User: The target is cobyrinic acid a,c-diamide synthase from Gammaproteobacteria.

Target sequence: MIIALASNKGGVGKTTLAINLAGRFAQTGSTVLIDADPQRSSSHWATLQDADALVRVEPLSDRSAVRQLCQQHSHVIFDCPPSIDHPDSRLAVSEAEVVLIPVLPSPLDLWATLAVSDTLAGDQVPIRIVLNQVESRTRLSKDAEEILDQLQLQAFNTRIHRRVAYRNAILDGLTVDQIGRPGREAASEIEALFHEIQS

Starting nanobody, numbered sequentially: DVQLVESGGGLVQPGGSLRLSCAASGDLSNIIAMGWYRQAPGKQRELVATIFRSGITDYADSVKGRFTISRDNAKNTVYLQMNSLRPEDTAVYYCNAYKRLSRTYFTDYWGQGTLVTVSS

Modelled complex:
Amino acid sequence: MIIALASNKGGVGKTTLAINLAGRFAQTGSTVLIDADPQRSSSHWATLQDADALVRVEPLSDRSAVRQLCQQHSHVIFDCPPSIDHPDSRLAVSEAEVVLIPVLPSPLDLWATLAVSDTLAGDQVPIRIVLNQVESRTRLSKDAEEILDQLQLQAFNTRIHRRVAYRNAILDGLTVDQIGRPGREAASEIEALFHEIQS
Amino acid sequence: DVQLVESGGGLVQPGGSLRLSCAASGDLSNIIAMGWYRQAPGKQRELVATIFRSGITDYADSVKGRFTISRDNAKNTVYLQMNSLRPEDTAVYYCNAYKRLSRTYFTDYWGQGTLVTVSS
Repeated sequence: MIIALASNKGGVGKTTLAINLAGRFAQTGSTVLIDADPQRSSSHWATLQDADALVRVEPLSDRSAVRQLCQQHSHVIFDCPPSIDHPDSRLAVSEAEVVLIPVLPSPLDLWATLAVSDTLAGDQVPIRIVLNQVESRTRLSKDAEEILDQLQLQAFNTRIHRRVAYRNAILDGLTVDQIGRPGREAASEIEALFHEIQS
Repeated sequence: DVQLVESGGGLVQPGGSLRLSCAASGDLSNIIAMGWYRQAPGKQRELVATIFRSGITDYADSVKGRFTISRDNAKNTVYLQMNSLRPEDTAVYYCNAYKRLSRTYFTDYWGQGTLVTVSS
């Protein structure tokens, strides 16, 4: 499976989602996470991993290297720059079988997602929205739900919540399914997303 | 294999304090996290506090600000300092270690438990 995580702004939890999805996919086949983010956040996470870790993290170098990685691994996940127009984002989208767009659960952020969908429309790759950093004790506003219904993008049913477990796992060089019971709820929603991506 | 032995439980008045200890022995390599859980009569075991191998701590909302988890690596011991105790804190407290056994296999180890009774 070749997946690109893309966004037009920082702070949407893209890298955290990429890392945890890569960890889950790595349980089913060889998996590489291609770090195309200028901040190199997933590369820094990789330096914290134990020896014999499941997730290989590689920087994005050039098209030839990217294609070789896509041929060598069962699963490839791109952590794109926080701009869809960035050449590295465009490269990732051109190789991807699906583009995931993590979006904060506000009406304004959901409305801004239409511009990302329009930018990608010419690539003919499936685009899927994943609501991220959802507050566990707060329902989505009526306005936010109406915008989701009106968008031509297909949102996943799985919602990824704001949880300290995500930060705690990352700081330890781990994924949420590797921290035991403290990560159980986070691991459950990553598992649900993993299955929805492949359905 | 990991062995965990809790101590420090007892009877205490509301507003009082207790310090629980969990001594760990055996093969302590690749422990991801240690933590304290509690089980009140007729209830499910619940997470109270966690200390990760990085030193980051996390707490259940019901104990945040009153309980502190800490670790002494030289003694292989994890502590739970419990302050401002309430009757609802009454439970058997269990130490837990979460350990990576292989690339894809992780497991829990549990202590025998120590009883904490907060009597009004």

Reply: All structures and binding outcomes here are predictions, with no experiments behind them.

User: Binder Tyr98 in CDR3 rests against target Ile179 and Gly180. What is the expected outcome of Y98E?

Reply: Probably diminished binding. Glu98 keeps Gly180 but loses Ile179, and the pose shifts. The ring likely covers this nonpolar patch better than a carboxylate can.

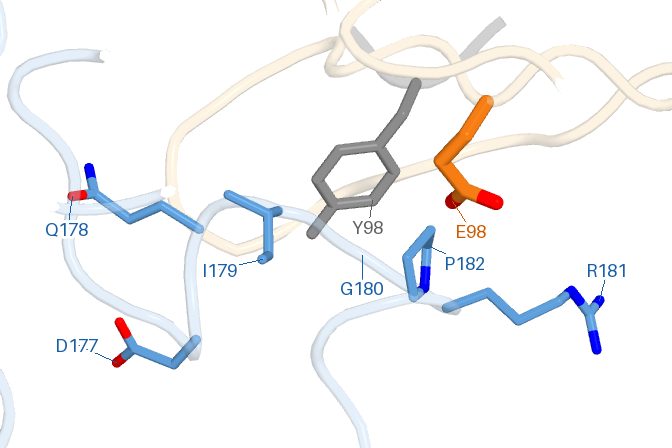
Y98E near target Ile179 and Gly180, with the old side chain gray, the new orange and target residues blue. Only one of the repeated predictions is pictured each time, with dashes for its possible hydrogen bonds; the description keeps to bonds found in a majority of the models.

User: Binder Ile32 in CDR1 touches target Leu174 and Ile179. Describe the predicted effect of I32V with Y98L.

Reply: Decline, a large one. No reliable pose emerges. Both side chains shrink, possibly leaving Ile179 poorly covered.

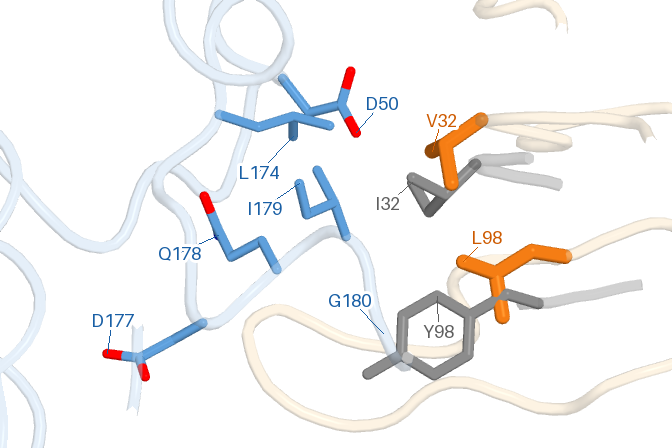
I32V and Y98L near target Leu174, Ile179 and Gly180.

User: Binder Phe106 in CDR3 lies against target Gln178. Would F106W be a stronger or weaker candidate?

Reply: Much weaker, it seems. The model cannot place the binder with confidence, perhaps because the larger ring fits poorly.

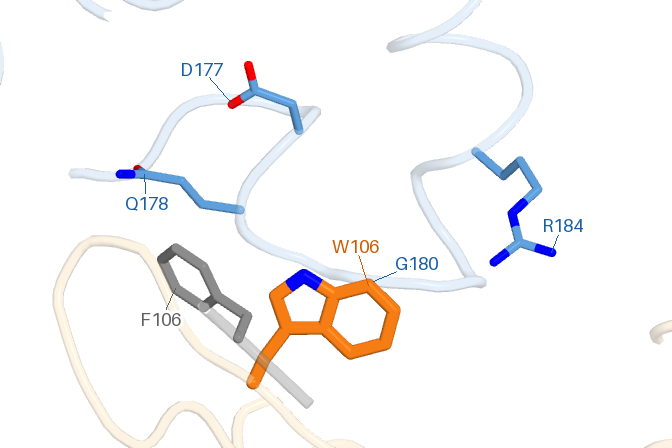
F106W near target Gln178.

User: Binder Arg100 in CDR3 forms a salt bridge with target Asp50. Does R100L raise, lower or preserve binding?

Reply: It sharply lowers predicted binding, leaving no dependable pose. Leucine probably cannot replace a charged, hydrogen-bonding group beside this acidic loop.

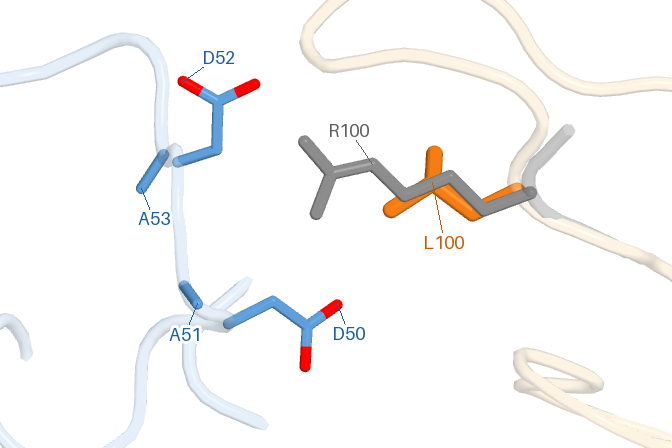
R100L, overlaid on the earlier pose, near target Asp50 and Asp52.

User: Binder Arg53 in CDR2 bonds to target Asp50 and the Asp172 backbone, Arg103 touches Asp52 and Leu54, and Thr104 touches Leu54. What is expected of R53H, R100K, R103F and T104W together?

Reply: Probably greatly diminished binding, with the placement uncertain. Reduced positive charge near the aspartates may matter, though no substitution is isolated.

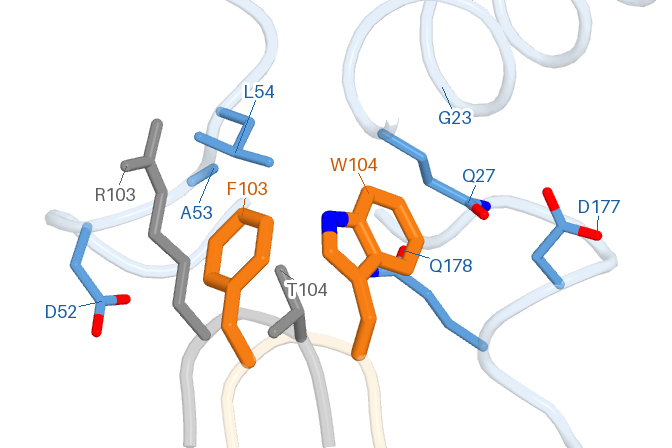
R103F and T104W near target Asp52 and Leu54.

User: In CDR2, binder Phe52 contacts target Asn168, Ile179 and Pro182, and Ile56 contacts Leu171. What is predicted for I32Y, F52Q, R53K and I56V?

Reply: Decline, and a steep one. No convincing complex forms. Losing the Phe52 ring from a largely nonpolar site is one possible cause.

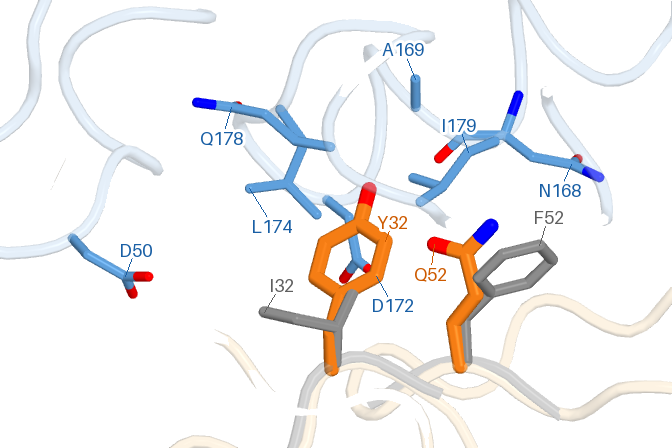
I32Y and F52Q, overlaid on the earlier pose, near target Asn168, Leu174 and Ile179.

User: Would R103K with F106Y, changing the binder residues facing target Asp52, Leu54 and Gln178, be stronger or weaker?

Reply: Stronger, it seems, and this becomes the best design so far. Lys103 keeps the arginine's contacts, while Tyr106 adds a hydrogen bond to Gln178. That bond may help, but CDR2 also rearranges, giving up hydrogen bonds to target Asp172 as binder Ser54 gains one to Asn168.

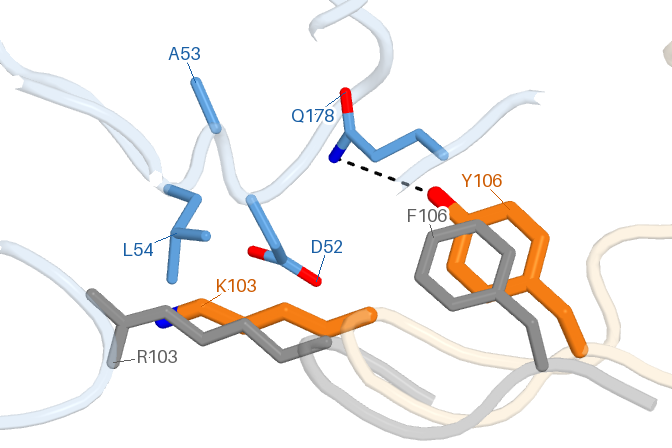
R103K and F106Y near target Asp52, Leu54 and Gln178.

User: On this new base, binder Thr50 touches target Pro182, and Ile56 touches Arg167, Asn168 and Leu171. Do T50L, I56Y, K103L and Y106R raise, lower or preserve binding?

Reply: They lower predicted binding greatly, and the pose is unresolved. Added bulk in CDR2 or the loss of the Tyr106 ring could be responsible.

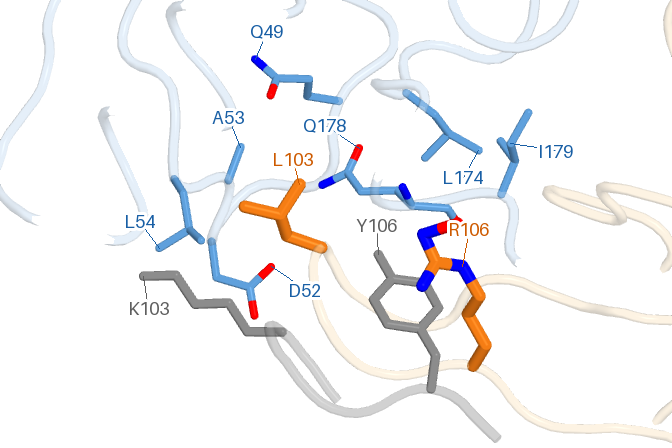
K103L and Y106R near target Asp52, Leu54 and Gln178.

User: What is expected of Y98E with K103R, replacing the binder's ring on target Ile179 and its lysine by Asp52?

Reply: Probably much diminished binding. Glu98 touches target Gly180, Arg181 and Pro182 but misses Ile179. Arg103 gains a backbone hydrogen bond with Gln178, while Tyr106 loses its own bond to that residue. Uncovering Ile179 again looks costly.

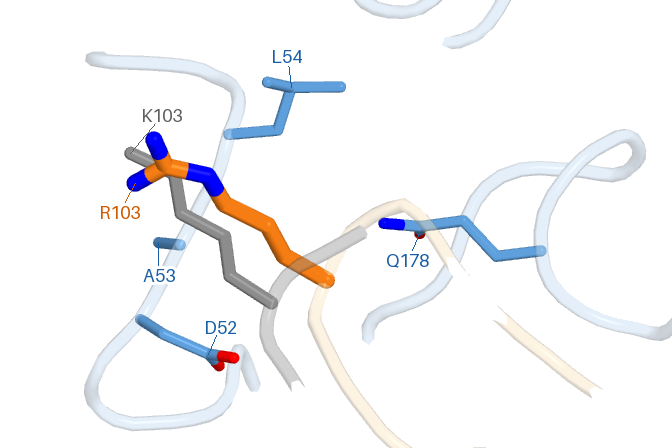
K103R near target Asp52, Leu54 and Gln178.

User: Binder Tyr105 has no steady contact, whereas Tyr106 bonds to target Gln178. What is predicted for I32V, K103R, Y105L and Y106F?

Reply: Decline, a large one. Val32 retains target Leu174 and Ile179, Arg103 bonds to the Asp52 backbone, and Leu105 stays unengaged. Phe106 cannot hydrogen-bond to Gln178, and binder Arg53 loses a salt bridge to Asp172. Either loss may contribute.

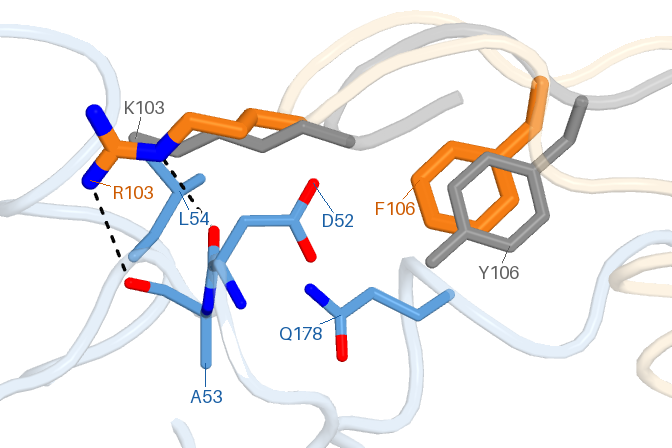
K103R and Y106F near target Asp52, Leu54 and Gln178.

User: Would T50V alone, at the binder's contact with target Pro182, be stronger or weaker?

Reply: Far weaker, it seems, with no trustworthy pose. Valine is about threonine's size and should suit proline, so the contacts do not explain this.

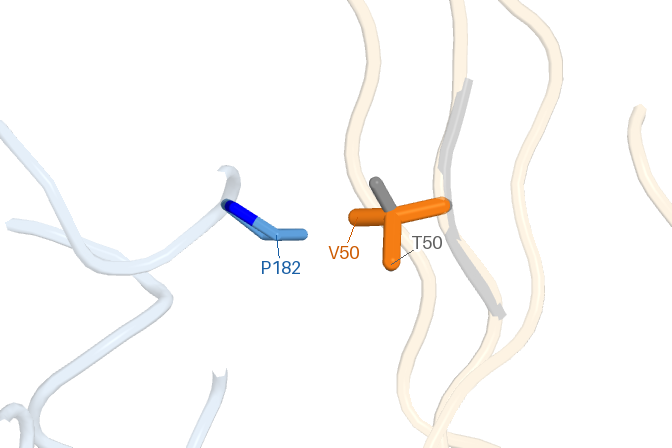
T50V, overlaid on the earlier pose, near target Pro182.

User: Binder Asp108 in CDR3 forms a salt bridge with target Arg181. Do F52Y, I56V, R100L and D108M raise, lower or preserve binding?

Reply: They lower predicted binding severely, without a settled pose. Removing the charged partners of target Asp50 and Arg181 is a plausible reason.

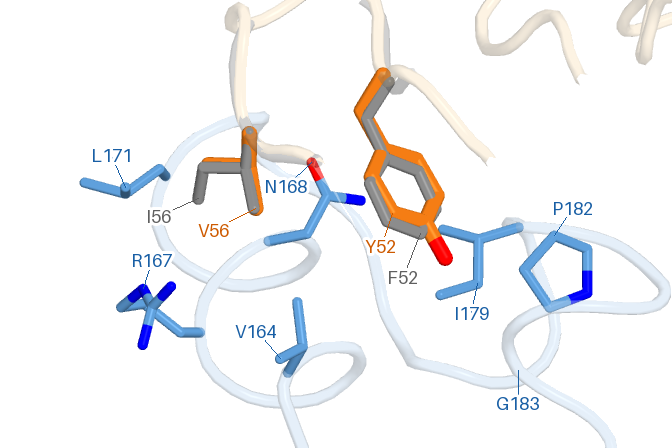
F52Y and I56V, overlaid on the earlier pose, near target Asn168, Leu171 and Pro182.

User: What is expected of T50L, F52Y, Y98Q and Y106K, at binder positions lining the target from Gln178 to Pro182?

Reply: Probably greatly diminished binding. The binder cannot be reliably placed, perhaps because the rings at 98 and 106 are both gone.

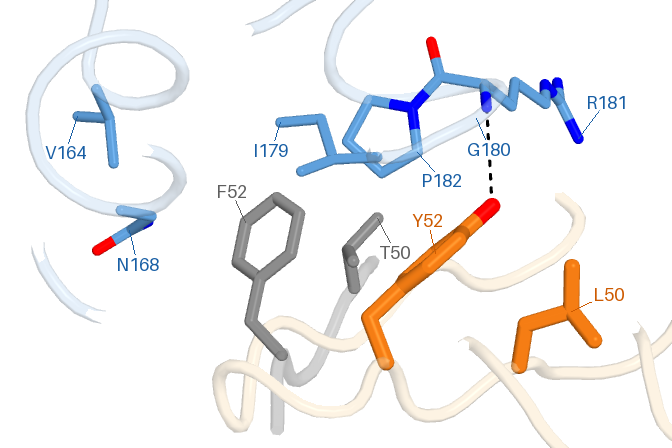
T50L and F52Y near target Asn168, Ile179 and Pro182.

User: Binder Ser54 bonds to target Asn168, and Asp58 touches Val164. What is predicted for I32R, S54R, D58E and Y98R?

Reply: Decline, a severe one, with no credible pose. Arginines at 32 and 98 would put charge against nonpolar Leu174 and Ile179, which is likely unfavorable.

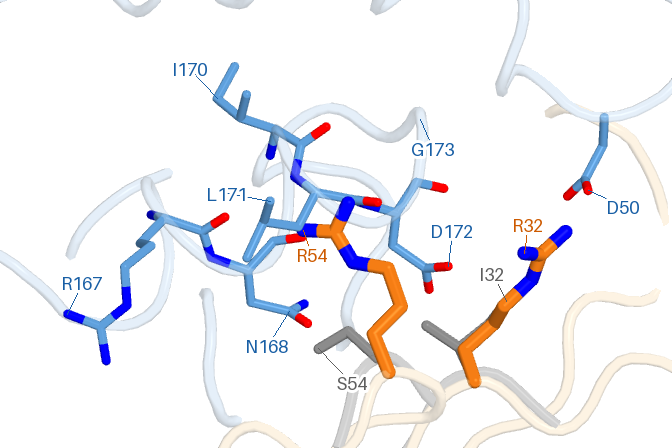
I32R and S54R, overlaid on the earlier pose, near target Asp50, Asn168 and Asp172.

User: Would D108N alone, at the binder residue paired with target Arg181, be stronger or weaker?

Reply: Much weaker, it seems, and the pose becomes uncertain. Asparagine keeps the shape but drops the charge, suggesting that the salt bridge matters in this design.

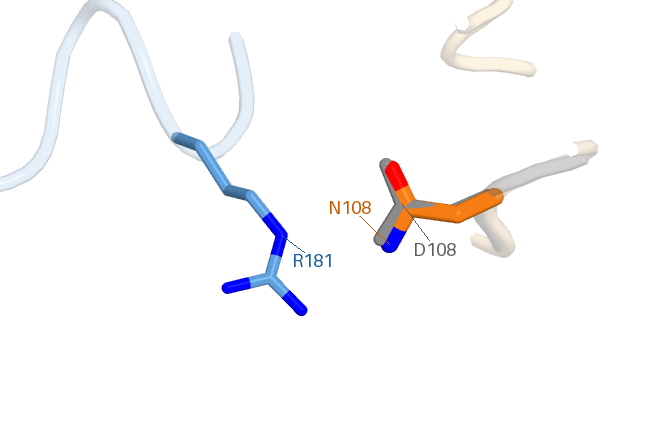
D108N, overlaid on the earlier pose, near target Arg181.

User: Binder Asn30 in CDR1 and Thr104 lack steady contacts at present, while Thr50 meets target Pro182 and Ile56 lies along Arg167, Asn168 and Leu171. Do N30R, T50V, I56G and T104Y raise, lower or preserve binding?

Reply: They raise predicted binding, making this the best design so far. Arg30 forms salt bridges with target Asp50 and Asp52, Tyr104 settles against Leu54, Val50 keeps Pro182, and Gly56 only grazes Asn168. Binder Ser54 regains its hydrogen bonds to Asp172. The new charge pairing may help, but the credit cannot be divided. T50V, predicted to be harmful alone, is tolerated in this company.

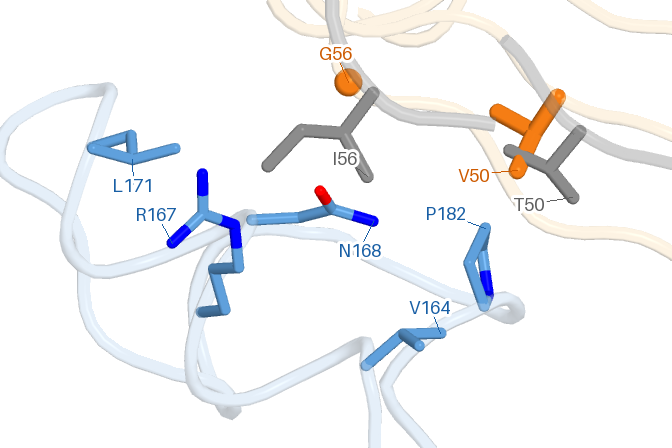
T50V and I56G near target Asn168, Leu171 and Pro182.

User: Binder Ala33 in CDR1 makes no steady target contact. What is expected of adding A33S?

Reply: Probably improved binding, so the substitution stays. Ser33 makes no steady contact either. Binder Arg30 gains a hydrogen bond to the target's Ala51 backbone and loses its salt bridge with Asp50, while Arg100 loses those with Asp50 and Asp52. The effect may be indirect, since the contacts do not explain the gain.

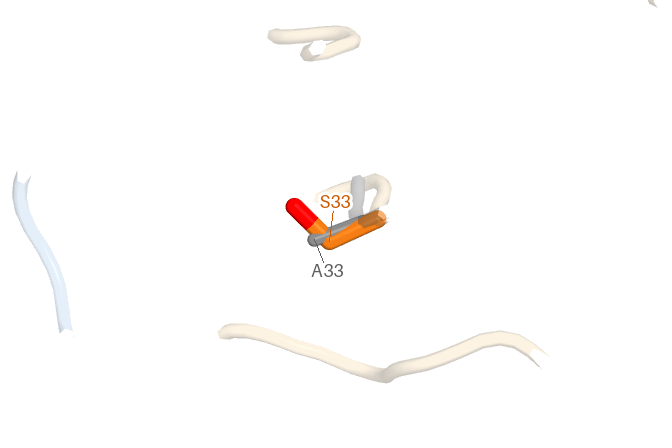
A33S, with no target residue close enough to be drawn.

User: Which design is best overall, and what does this target want?

Reply: The variant carrying N30R, A33S, T50V, I56G, R103K, T104Y and F106Y has a confidently modelled interface and is predicted to bind far better than the start.

Its sequence: DVQLVESGGGLVQPGGSLRLSCAASGDLSRIISMGWYRQAPGKQRELVAVIFRSGGTDYADSVKGRFTISRDNAKNTVYLQMNSLRPEDTAVYYCNAYKRLSKYYYTDYWGQGTLVTVSS

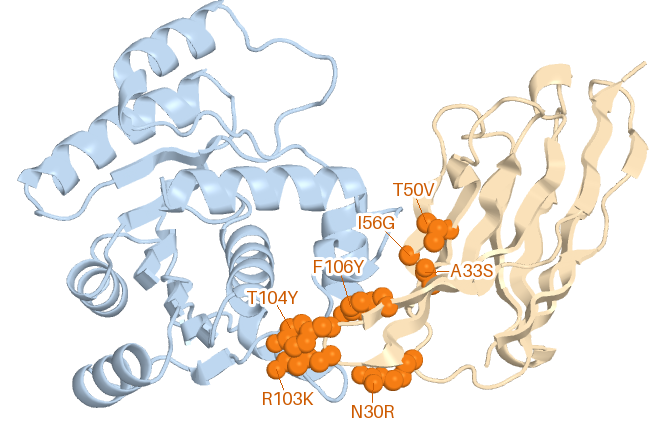
The final complex, with the target pale blue, the binder pale orange and side chains that differ from the start as orange spheres.

The predictions favor nonpolar cover for target Leu174, Ile179, Gly180 and Pro182, supplied by binder Ile32, Phe52 and Tyr98, with Leu47 and Val50 alongside. They favor tyrosines at binder 104 and 106, the first resting on target Leu54 and the second hydrogen-bonding to Gln178.

The target's acidic loop around Asp50 and Asp52 appears to suit long, basic side chains: binder Arg30, Arg53, Arg100 and Lys103. Small, polar Ser54 bonds to target Asp172, and binder Asp61 pairs with Arg137. Ser33 is favored despite having no steady contact.

The predictions argue against glutamate at binder 98, leucine at 100 and tryptophan at 106. They also disfavor neutralizing Asp108, although its salt bridge is not among the final contacts. Substitutions tried only in groups remain individually uncertain, and T50V shows that a predicted effect can depend on the rest of the design.